The target is a glyoxalase-related protein domain-containing protein from Alphaproteobacteria, possibly represented here by a single domain.

Target sequence: MPHTPLPALETLKDQAKRLRARLAQEDQTISHSRALELIAAQYGFRDWNTLHAKVGNRPPLNPWMLGARVSGTYLGHKFTAEVISVQAIQNRPGYYRLTMKFDEPVDVVTFESFSAFRRRINCTIDETGRSPSKTSDGRPHVELSW

Starting minibinder sequence: DKKYTLILIFYDDGTPSKDPENGMTFVFYLSKSNPDKVLEEYRSWLEKNYSKKATEKMLAPLKKFVELIKSQ

Computed backbone of the complex, before any changes:
């Protein structure tokens, strides 16, 4: 089973907060420290300090890190791909520039008179897996799903 | 009726390419009976998806090929 890419530190902390809040709703109060340890265990680490050291002082990562297998839509057409380049964007936290190599060429037109095949794309993606660029009808050019 | 398959590859700025891995590969299915329809569908699609400058560059080779078909 492929490893899930490690999220940004702030995302991991938010996961711990949501876990705490959920358990408190079920009368199962835990400390913030305990919630962080449970999150670390979920990602396969012995403890929070080990996970924190892995992600601590480096740029935030997203689930589509280098070498990740992803799926999604490009101009409304489904694809599967490998992420072959990832770059954080200076002064735009939470946004990444990706290059994805499609497993099969994607035909992005519906006409019988011509086809338009794409084998790779470069795109900007936020932490939710959506490009800020959009079609005229408001759909993101790229939407990743996982 | 004679049929043609034309393949054109462009980078995203509309510059011609020889590398299908780093651009868009267009495959056109043409005959004397349909060339203006193909050209108009392509123009419409390009204007929706590319800048005006890139659209003009990408459109030019198909326009030339369509004129060649019509002259035969």
């Amino acid at each position: 089973m492929p490893h899930t890419p490690l999220p940004a530190l702030e995302t991991l902390k938010d996961q711990a907060k949501r876990l705490r809040a959920r358990l408190a709703q079920e009368d199962q109060t835990i400390s913030h420290s305990r919630a962080l340890e449970l999150i670390a265990a979920q990602y396969g680490f012995r403890d929070w300090n080990t996970l924190h050291a892995k992600v601590g002082n480096r740029p935030p990562l997203n689930p589509w890190m280098l070498g990740a297998r992803v799926s999604g839509t490009y101009l409304g057409h489904k694809f599967t791909a490998e992420v072959i380049s990832v770059q954080a964007i200076q002064n735009r936290p939470g946004y990444y520039r990706l290059t994805m190599k499609f497993d099969e060429p994607v035909d992005v037109v519906t006409f019988e008179s011509f086809s338009a095949f794409r084998r790779r794309i470069n795109c900007t993606i936020d932490e939710t897996g959506r490009s800020p660029s959009k079609t005229s009808d408001g759909r993101p050019h790229v939407e990743l799903s996982w | 009726d004679k049929k043609y398959t034309l393949i054109l590859i462009f980078y995203d700025d509309g510059t011609p390419s020889k590398d299908p891995e780093n651009g868009m590969t267009f495959v056109f299915y043409l005959s004397k009976s349909n060339p203006d329809k193909v050209l108009e569908e392509y123009r419409s699609w390009l204007e929706k998806n590319y800048s005006k400058k890139a659209t003009e560059k990408m459109l030019a080779p198909l326009k030339k090929f369509v004129e060649l078909i019509k002259s035969q």

Every structure and outcome below reflects how a predictive model sees the interface, and none was measured in a laboratory.

The first mutant combines p.Glu21Lys and p.Glu41Lys, and predicted affinity decreases sharply from that of the starting design, which serves as the reference. In a binder loop, Glu21 lies against target Arg119 and forms a salt bridge with Arg120, whereas lysine only grazes Arg120. On the binder's first helix, Glu41 touches target Phe111 and hydrogen-bonds to Ser113, and lysine keeps only faint contact there. Placing a positive charge beside arginines is plausibly costly, but either mutation could be responsible.

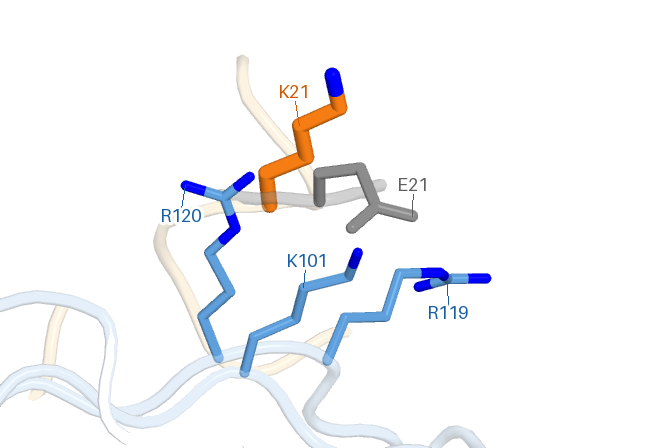
Binder mutation p.Glu21Lys is shown near target Lys101, Arg119 and Arg120, with the old side chain gray, the new one orange and target residues blue. Dashes in these pictures mark polar contacts in a single prediction; the text follows the consensus of the predictions, so the two can differ.

With p.Glu21Ala and p.Tyr42Leu, predicted affinity is essentially unchanged, and the reference stays. Alanine gives up the salt bridge to target Arg120, while Leu42, on the helix, takes over the tyrosine's contact with target Phe114. The salt bridge therefore looks dispensable, although new hydrogen bonds from binder residues 45, 48 and 49 may be compensating.

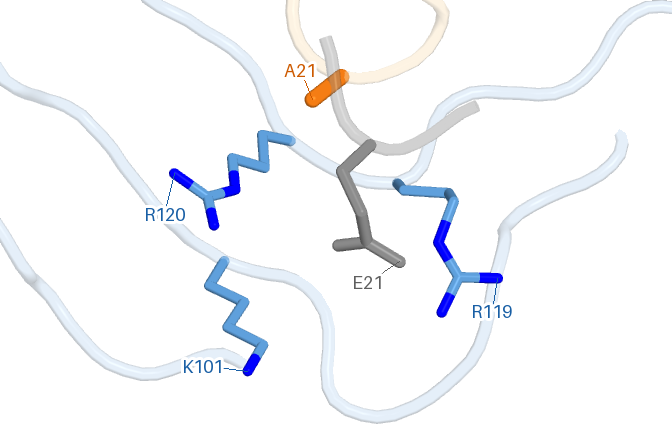
Binder mutation p.Glu21Ala is shown beside target Arg119 and Arg120.

Next come p.Gly23Ala and p.Glu47Lys. Predicted affinity increases, and this mutant becomes the reference. Loop residue 23 only brushes target Phe117 and Arg118 as either glycine or alanine, and helix residue 47 goes from no lasting contact to a light touch on target Ser136. Nearby, binder Asn49 meets target Leu75, and binder Lys48 gains a backbone hydrogen bond to Ser136, though that bond also appears in both earlier mutants. Alanine may stiffen the loop, and lysine may suit the neighborhood of target Asp137, but their effects cannot be separated.

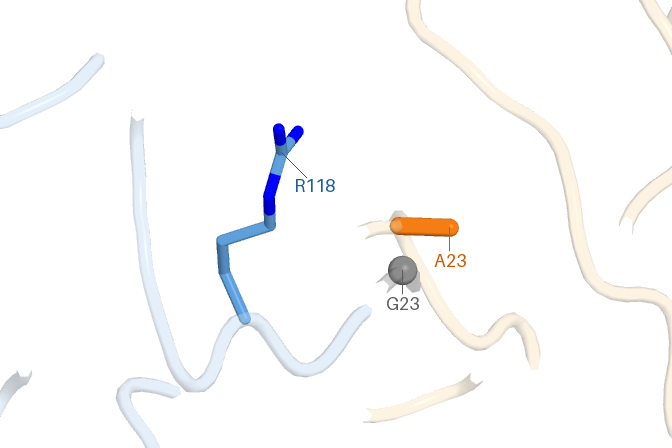
Binder mutation p.Gly23Ala is shown next to target Arg118.

Combining p.Asn22Tyr, p.Trp45Arg and p.Lys48Tyr produces a large decrease in predicted affinity. On the helix, Trp45 covers a hydrophobic patch of target Leu75, Val108, Val109, Phe111 and Phe114, of which arginine retains Val109 and Phe114. Tyr48 loses the backbone bond to target Ser136, and the binder shifts position. A new hydrogen bond from loop residue Tyr22 to target Arg120 does not make up the difference. A charge on the nonpolar patch is one likely cost.

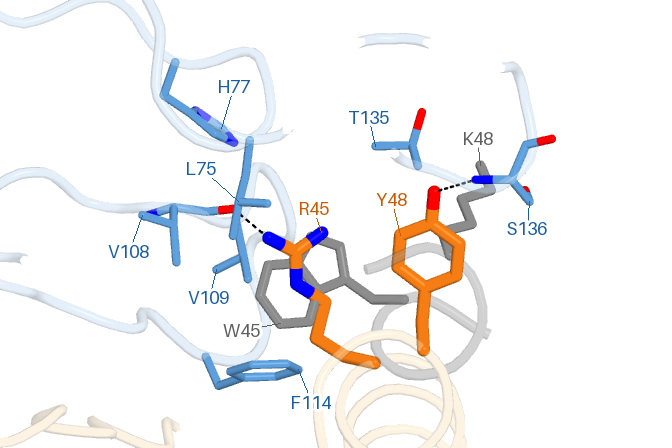
Binder mutations p.Trp45Arg and p.Lys48Tyr are shown among target Leu75, Val108, Val109, Phe114 and Ser136.

The pair p.Phe26Tyr and p.Phe28Tyr decreases predicted affinity steeply. Both positions lie on the binder's second strand, whose backbone pairs with the target between Ser113 and Phe117. In the reference, both phenylalanines rest against target Phe114, and Phe26 also reaches Ala116. The mutant cannot be placed reliably, so its contacts are unknown. Tyrosine adds only a hydroxyl, which suggests that at least one of these sites has no room or bonding partner for it.

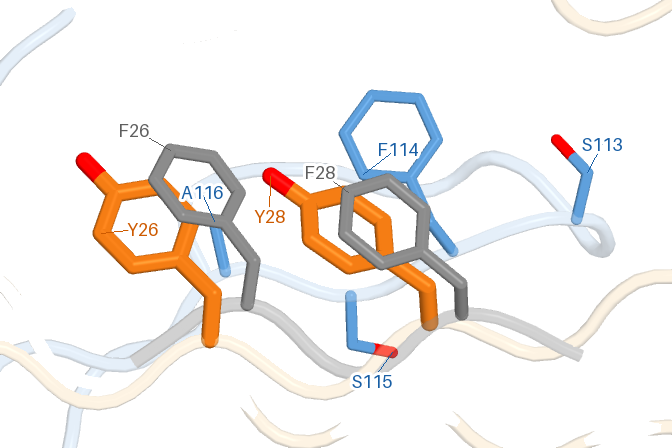
Binder mutations p.Phe26Tyr and p.Phe28Tyr are overlaid on the reference pose near target Phe114 and Ala116.

For p.Glu21Leu with p.Val38Pro, predicted affinity again decreases greatly. Leucine loses the salt bridge and only skims target Arg119 and Arg120, while proline preserves the valine's contact with target Ser113. Since the earlier alanine mutant manages without the salt bridge, suspicion falls on Pro38, which lacks a backbone amide hydrogen and could distort the helix.

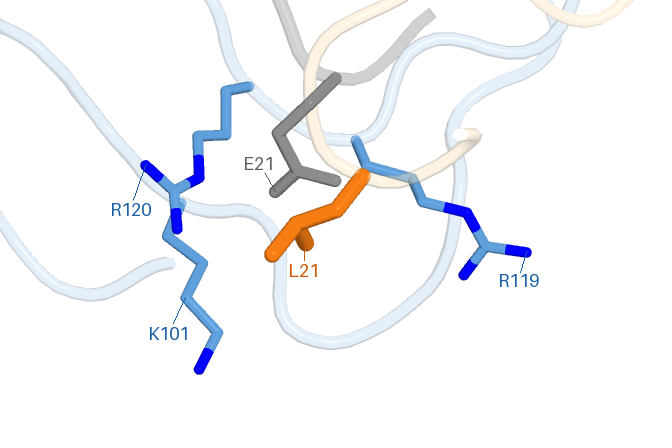
Binder mutation p.Glu21Leu is shown with target Arg119 and Arg120.

A mutant carrying p.Tyr42Gln and p.Lys48Leu shows a large decrease in predicted affinity. Gln42 still touches target Phe114, and Leu48 keeps the backbone bond to Ser136 while adding contact with target Asp137. Binder Met24 loses target Tyr74. The chemistry may matter more than these modest changes: a polar amide now faces an aromatic ring, and a hydrocarbon replaces a positive charge near an aspartate.

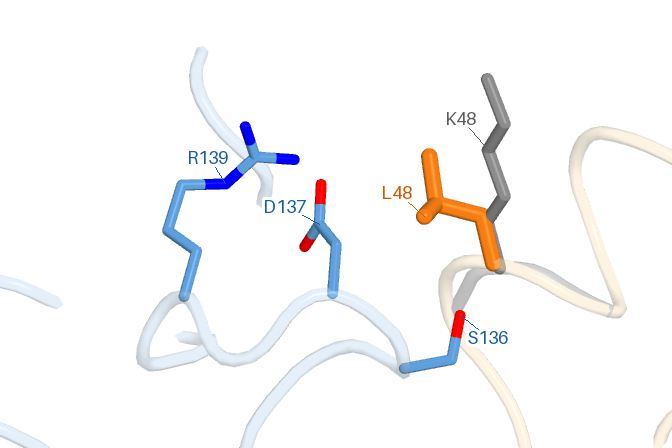
Binder mutation p.Lys48Leu is shown near target Ser136, Asp137 and Arg139.

When p.Glu21Arg accompanies p.Phe28Ser, predicted affinity decreases drastically. No trustworthy bound arrangement emerges. Arginine would bring like charge to target Arg119 and Arg120, and serine would remove the ring that meets target Phe114, so both are plausible causes.

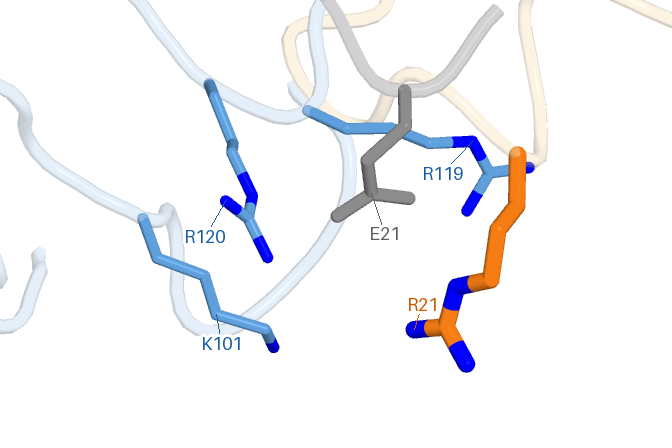
Binder mutation p.Glu21Arg is superimposed on the reference pose beside target Arg119 and Arg120.

The mutations p.Met24Trp and p.Lys47Ser decrease predicted affinity. On the pairing strand, Met24 nestles among target Tyr74, Val108, Ala116, Phe117 and Arg118. Tryptophan keeps all of these except Tyr74, and Ser47 loses the light touch on target Ser136. A flexible methionine may fit this site better than a rigid ring, though the lost charge at 47 could equally matter.

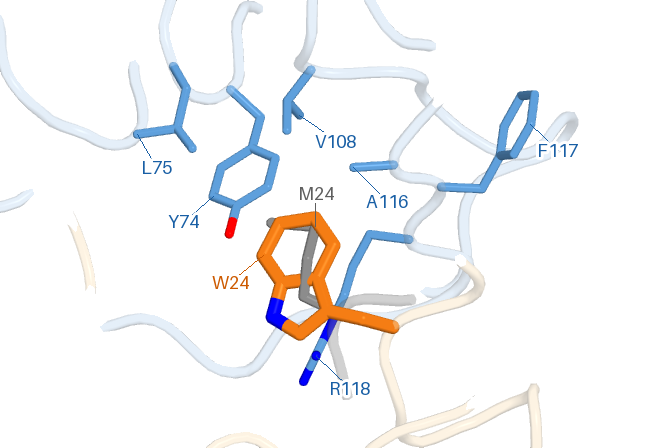
Binder mutation p.Met24Trp is shown amid target Tyr74, Val108, Ala116, Phe117 and Arg118.

Introducing p.Lys2Arg and p.Tyr42Trp leads to a decrease in predicted affinity. Residue 2, at the binder's N-terminus, stays clear of the target. Trp42 still meets target Phe114, and binder Tyr29 gains a hydrogen bond to Ser115, but other links disappear: binder Met24 to Tyr74, Trp45 to Leu75 and Lys48 to Ser136. The bulkier ring may be nudging the helix out of place.

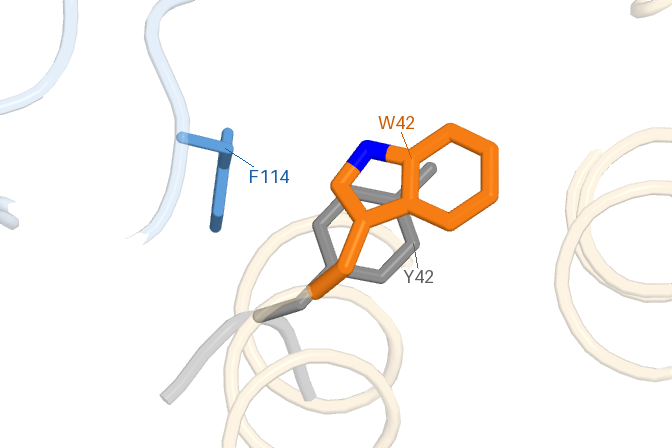
Binder mutation p.Tyr42Trp is shown against target Phe114.

Together, p.Asp1Glu, p.Tyr29Lys and p.Lys47Glu decrease predicted affinity. Residue 1 makes no lasting contact in either form. On the strand, Lys29 keeps the backbone bond to target Ser113 but loses the tyrosine's contact with Phe114. Glu47 no longer touches target Ser136, and the contacts of binder Asn49 with Leu75 and Met24 with Tyr74 vanish. This fits a preference for lysine at 47 without isolating it.

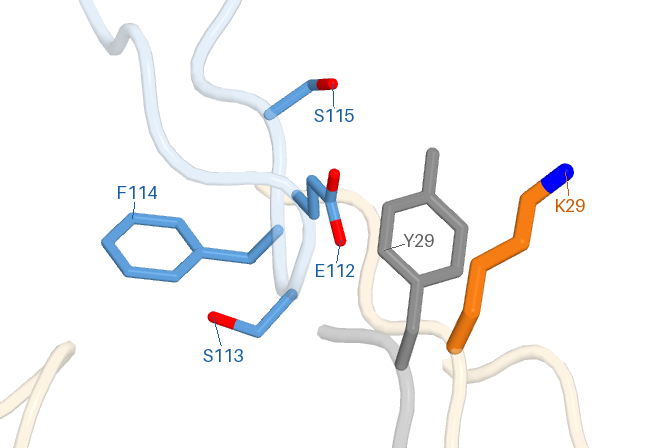
Binder mutation p.Tyr29Lys is shown alongside target Glu112, Ser113, Phe114 and Ser115.

Pairing p.Glu21Ala with p.Phe28Ser causes a severe decrease in predicted affinity. The model again finds no dependable placement. Because Ala21 is tolerated alongside Leu42, while both Ser28 mutants lose a defined pose, removal of the ring next to target Phe114 is the likelier cause.

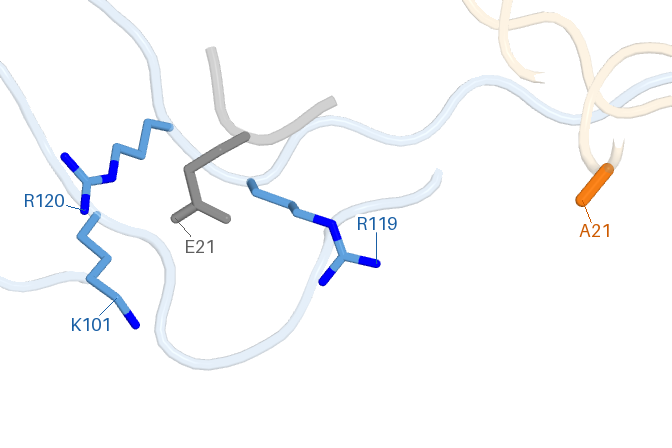
Binder mutation p.Glu21Ala is laid over the reference pose near target Arg119 and Arg120.

With p.Glu21Tyr, p.Tyr29Lys and p.Trp45Leu, predicted affinity increases, and all three pass into a new reference. Tyr21 gives up the salt bridge but lies against target Arg119, where an aromatic ring can pair favorably with a positive charge. Lys29 retains the backbone bond to target Ser113, and Leu45 reduces the tryptophan's broad footprint to Phe114. Target Phe117 exchanges contact with binder Val27 for Thr25, and binder Met24 leaves Val108. These mostly reduced contacts do not explain the gain, though a compact leucine might let the helix settle more comfortably.

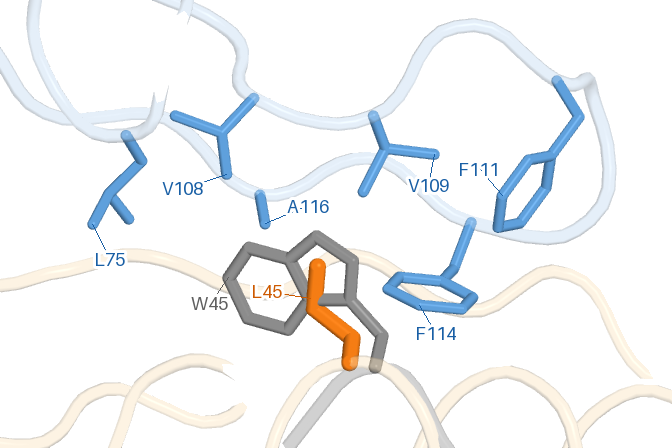
Binder mutation p.Trp45Leu is shown facing target Leu75, Val108, Val109, Phe111 and Phe114.

Adding p.Tyr42Met and p.Asn49Tyr to that reference decreases predicted affinity. Met42 maintains contact with target Phe114. Further along the helix, Tyr49 keeps the asparagine's contact with target Leu75 and its backbone hydrogen bond to His141, while adding contact with Thr135 and a hydrogen bond to the Leu75 backbone. The richer contacts do not account for the loss, which could stem from either mutation.

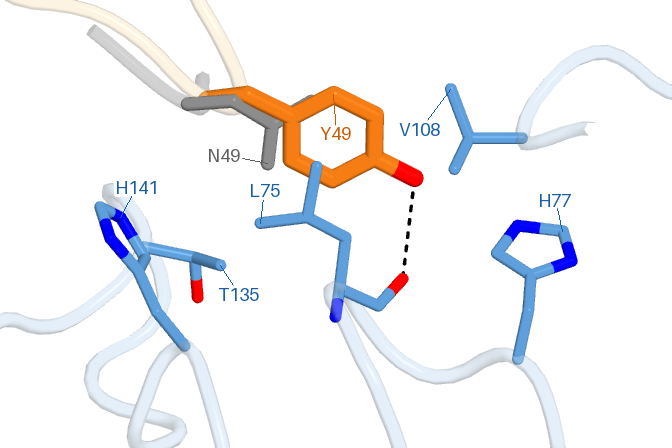
Binder mutation p.Asn49Tyr is shown near target Leu75, Thr135 and His141.

The reversions p.Tyr21Glu, p.Leu45Trp and p.Lys47Glu bring a large decrease in predicted affinity. Glu21 restores the salt bridge to target Arg120, Trp45 spreads across the hydrophobic patch again, and Glu47 still grazes target Ser136. Lys29 remains, so it is evidently not sufficient alone. The advantage appears to lie somewhere among Tyr21, Leu45 and Lys47, and a wider footprint is a poor guide to it.

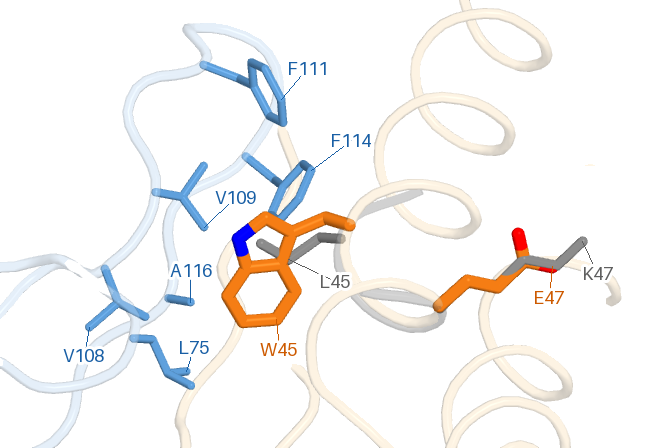
Binder mutations p.Leu45Trp and p.Lys47Glu are shown with target Leu75, Val108, Val109, Phe111 and Phe114.

After p.Asp12Thr, p.Val38Ile and p.Leu45Lys, predicted affinity decreases sharply. The binder's position becomes uncertain. Threonine cannot make the salt bridge that loop residue Asp12 forms with target Arg118, isoleucine adds bulk where Val38 lightly touches target Ser113 and Phe114, and lysine puts a charge where Leu45 meets Phe114. The last echoes the Arg45 mutant, but any of the three may contribute.

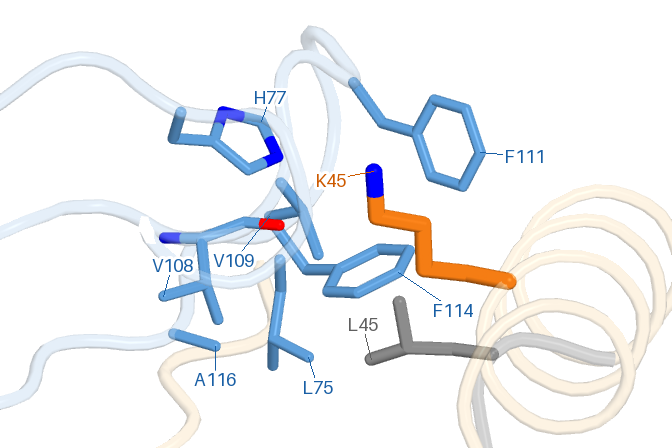
Binder mutation p.Leu45Lys is shown near target Val108, Val109, Phe111 and Phe114.

The strand mutations p.Met24Ile, p.Phe26Met and p.Phe28Met decrease predicted affinity greatly. No reliable complex is modelled. All three side chains remain hydrophobic, so that property alone seems insufficient. The target surface around Tyr74, Phe114 and Ala116 may need the reach of methionine at 24, flat rings at 26 and 28, or both.

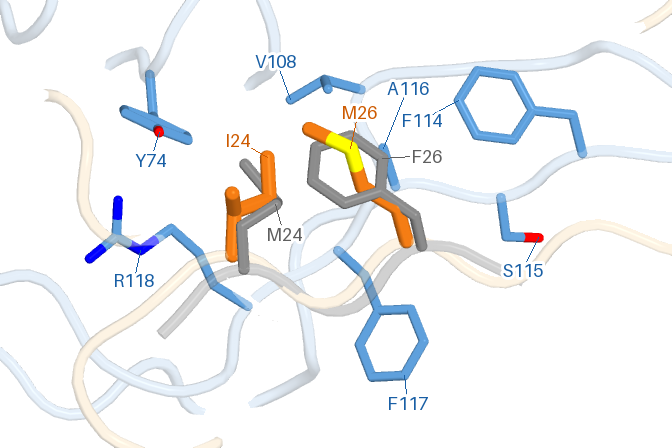
Binder mutations p.Met24Ile and p.Phe26Met are shown with target Tyr74, Phe114, Ala116, Phe117 and Arg118.

Substituting p.Phe28Leu and p.Leu45Glu gives a large decrease in predicted affinity. Both new residues touch target Phe114, Glu45 also reaches Val109, and binder Asn22 gains a backbone hydrogen bond to Arg118. However, binder Phe26 loses its contact with Phe114. A smaller residue at 28 may loosen the aromatic cluster, and a carboxylate at 45 is probably costly to shield from water.

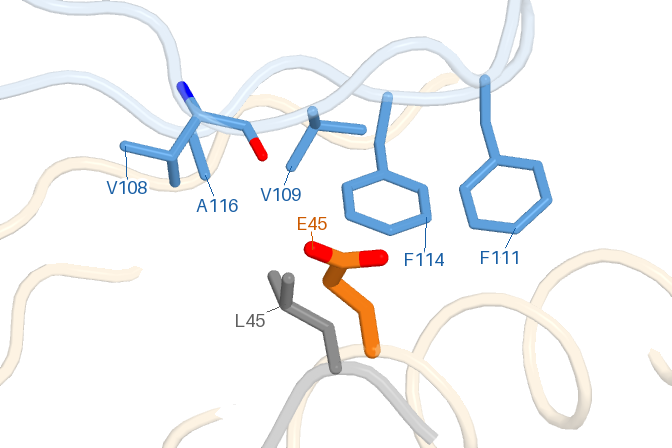
Binder mutation p.Leu45Glu is shown beside target Val109, Phe111 and Phe114.

The best design overall is the reference carrying p.Glu21Tyr, p.Gly23Ala, p.Tyr29Lys, p.Trp45Leu and p.Glu47Lys. Its interface is modelled with confidence, and its predicted affinity is far higher than that of the starting design.

Final sequence: DKKYTLILIFYDDGTPSKDPYNAMTFVFKLSKSNPDKVLEEYRSLLKKNYSKKATEKMLAPLKKFVELIKSQ

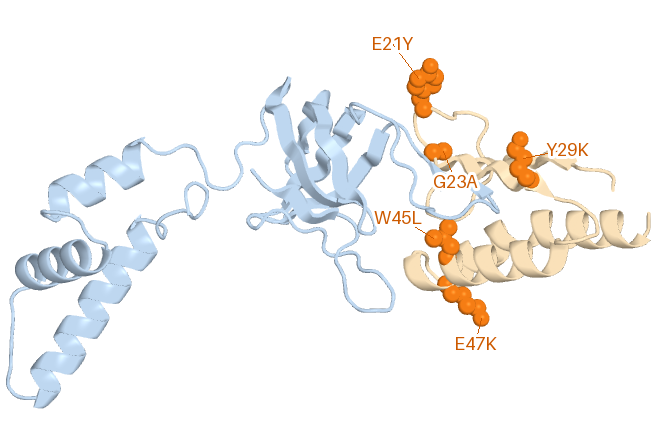
The whole final complex is shown with the target pale blue, the binder pale orange and side chains that differ from the start as orange spheres.

The predictions favor a binder that pairs a strand with the target and surrounds target Phe114 with nonpolar groups. Binder residues 25, 27 and 29 supply backbone hydrogen bonds to target Phe117, Ser115 and Ser113, while Phe26, Phe28, Tyr42 and Leu45 gather around Phe114. Phenylalanine is favored at 26 and 28, and methionine at 24, beside target Tyr74 and Ala116. Position 42 appears to suit tyrosine or leucine, and 45 an uncharged hydrophobic residue, with leucine in the best design.

At the edges, the favored arrangement keeps binder Asp12 against target Arg118, Tyr21 against Arg119, and Glu41 against Phe111 and Ser113. Ala23 sits in the loop, Lys47 and Lys48 lie near target Ser136, and Asn49 meets Leu75 and His141. Because the mutations come in groups, each individual preference is an inference. The predictions argue against replacing the strand phenylalanines, either charge at 45, positive charge at 21, proline at 38, glutamine or tryptophan at 42, and choosing a side chain simply because it touches more of the target.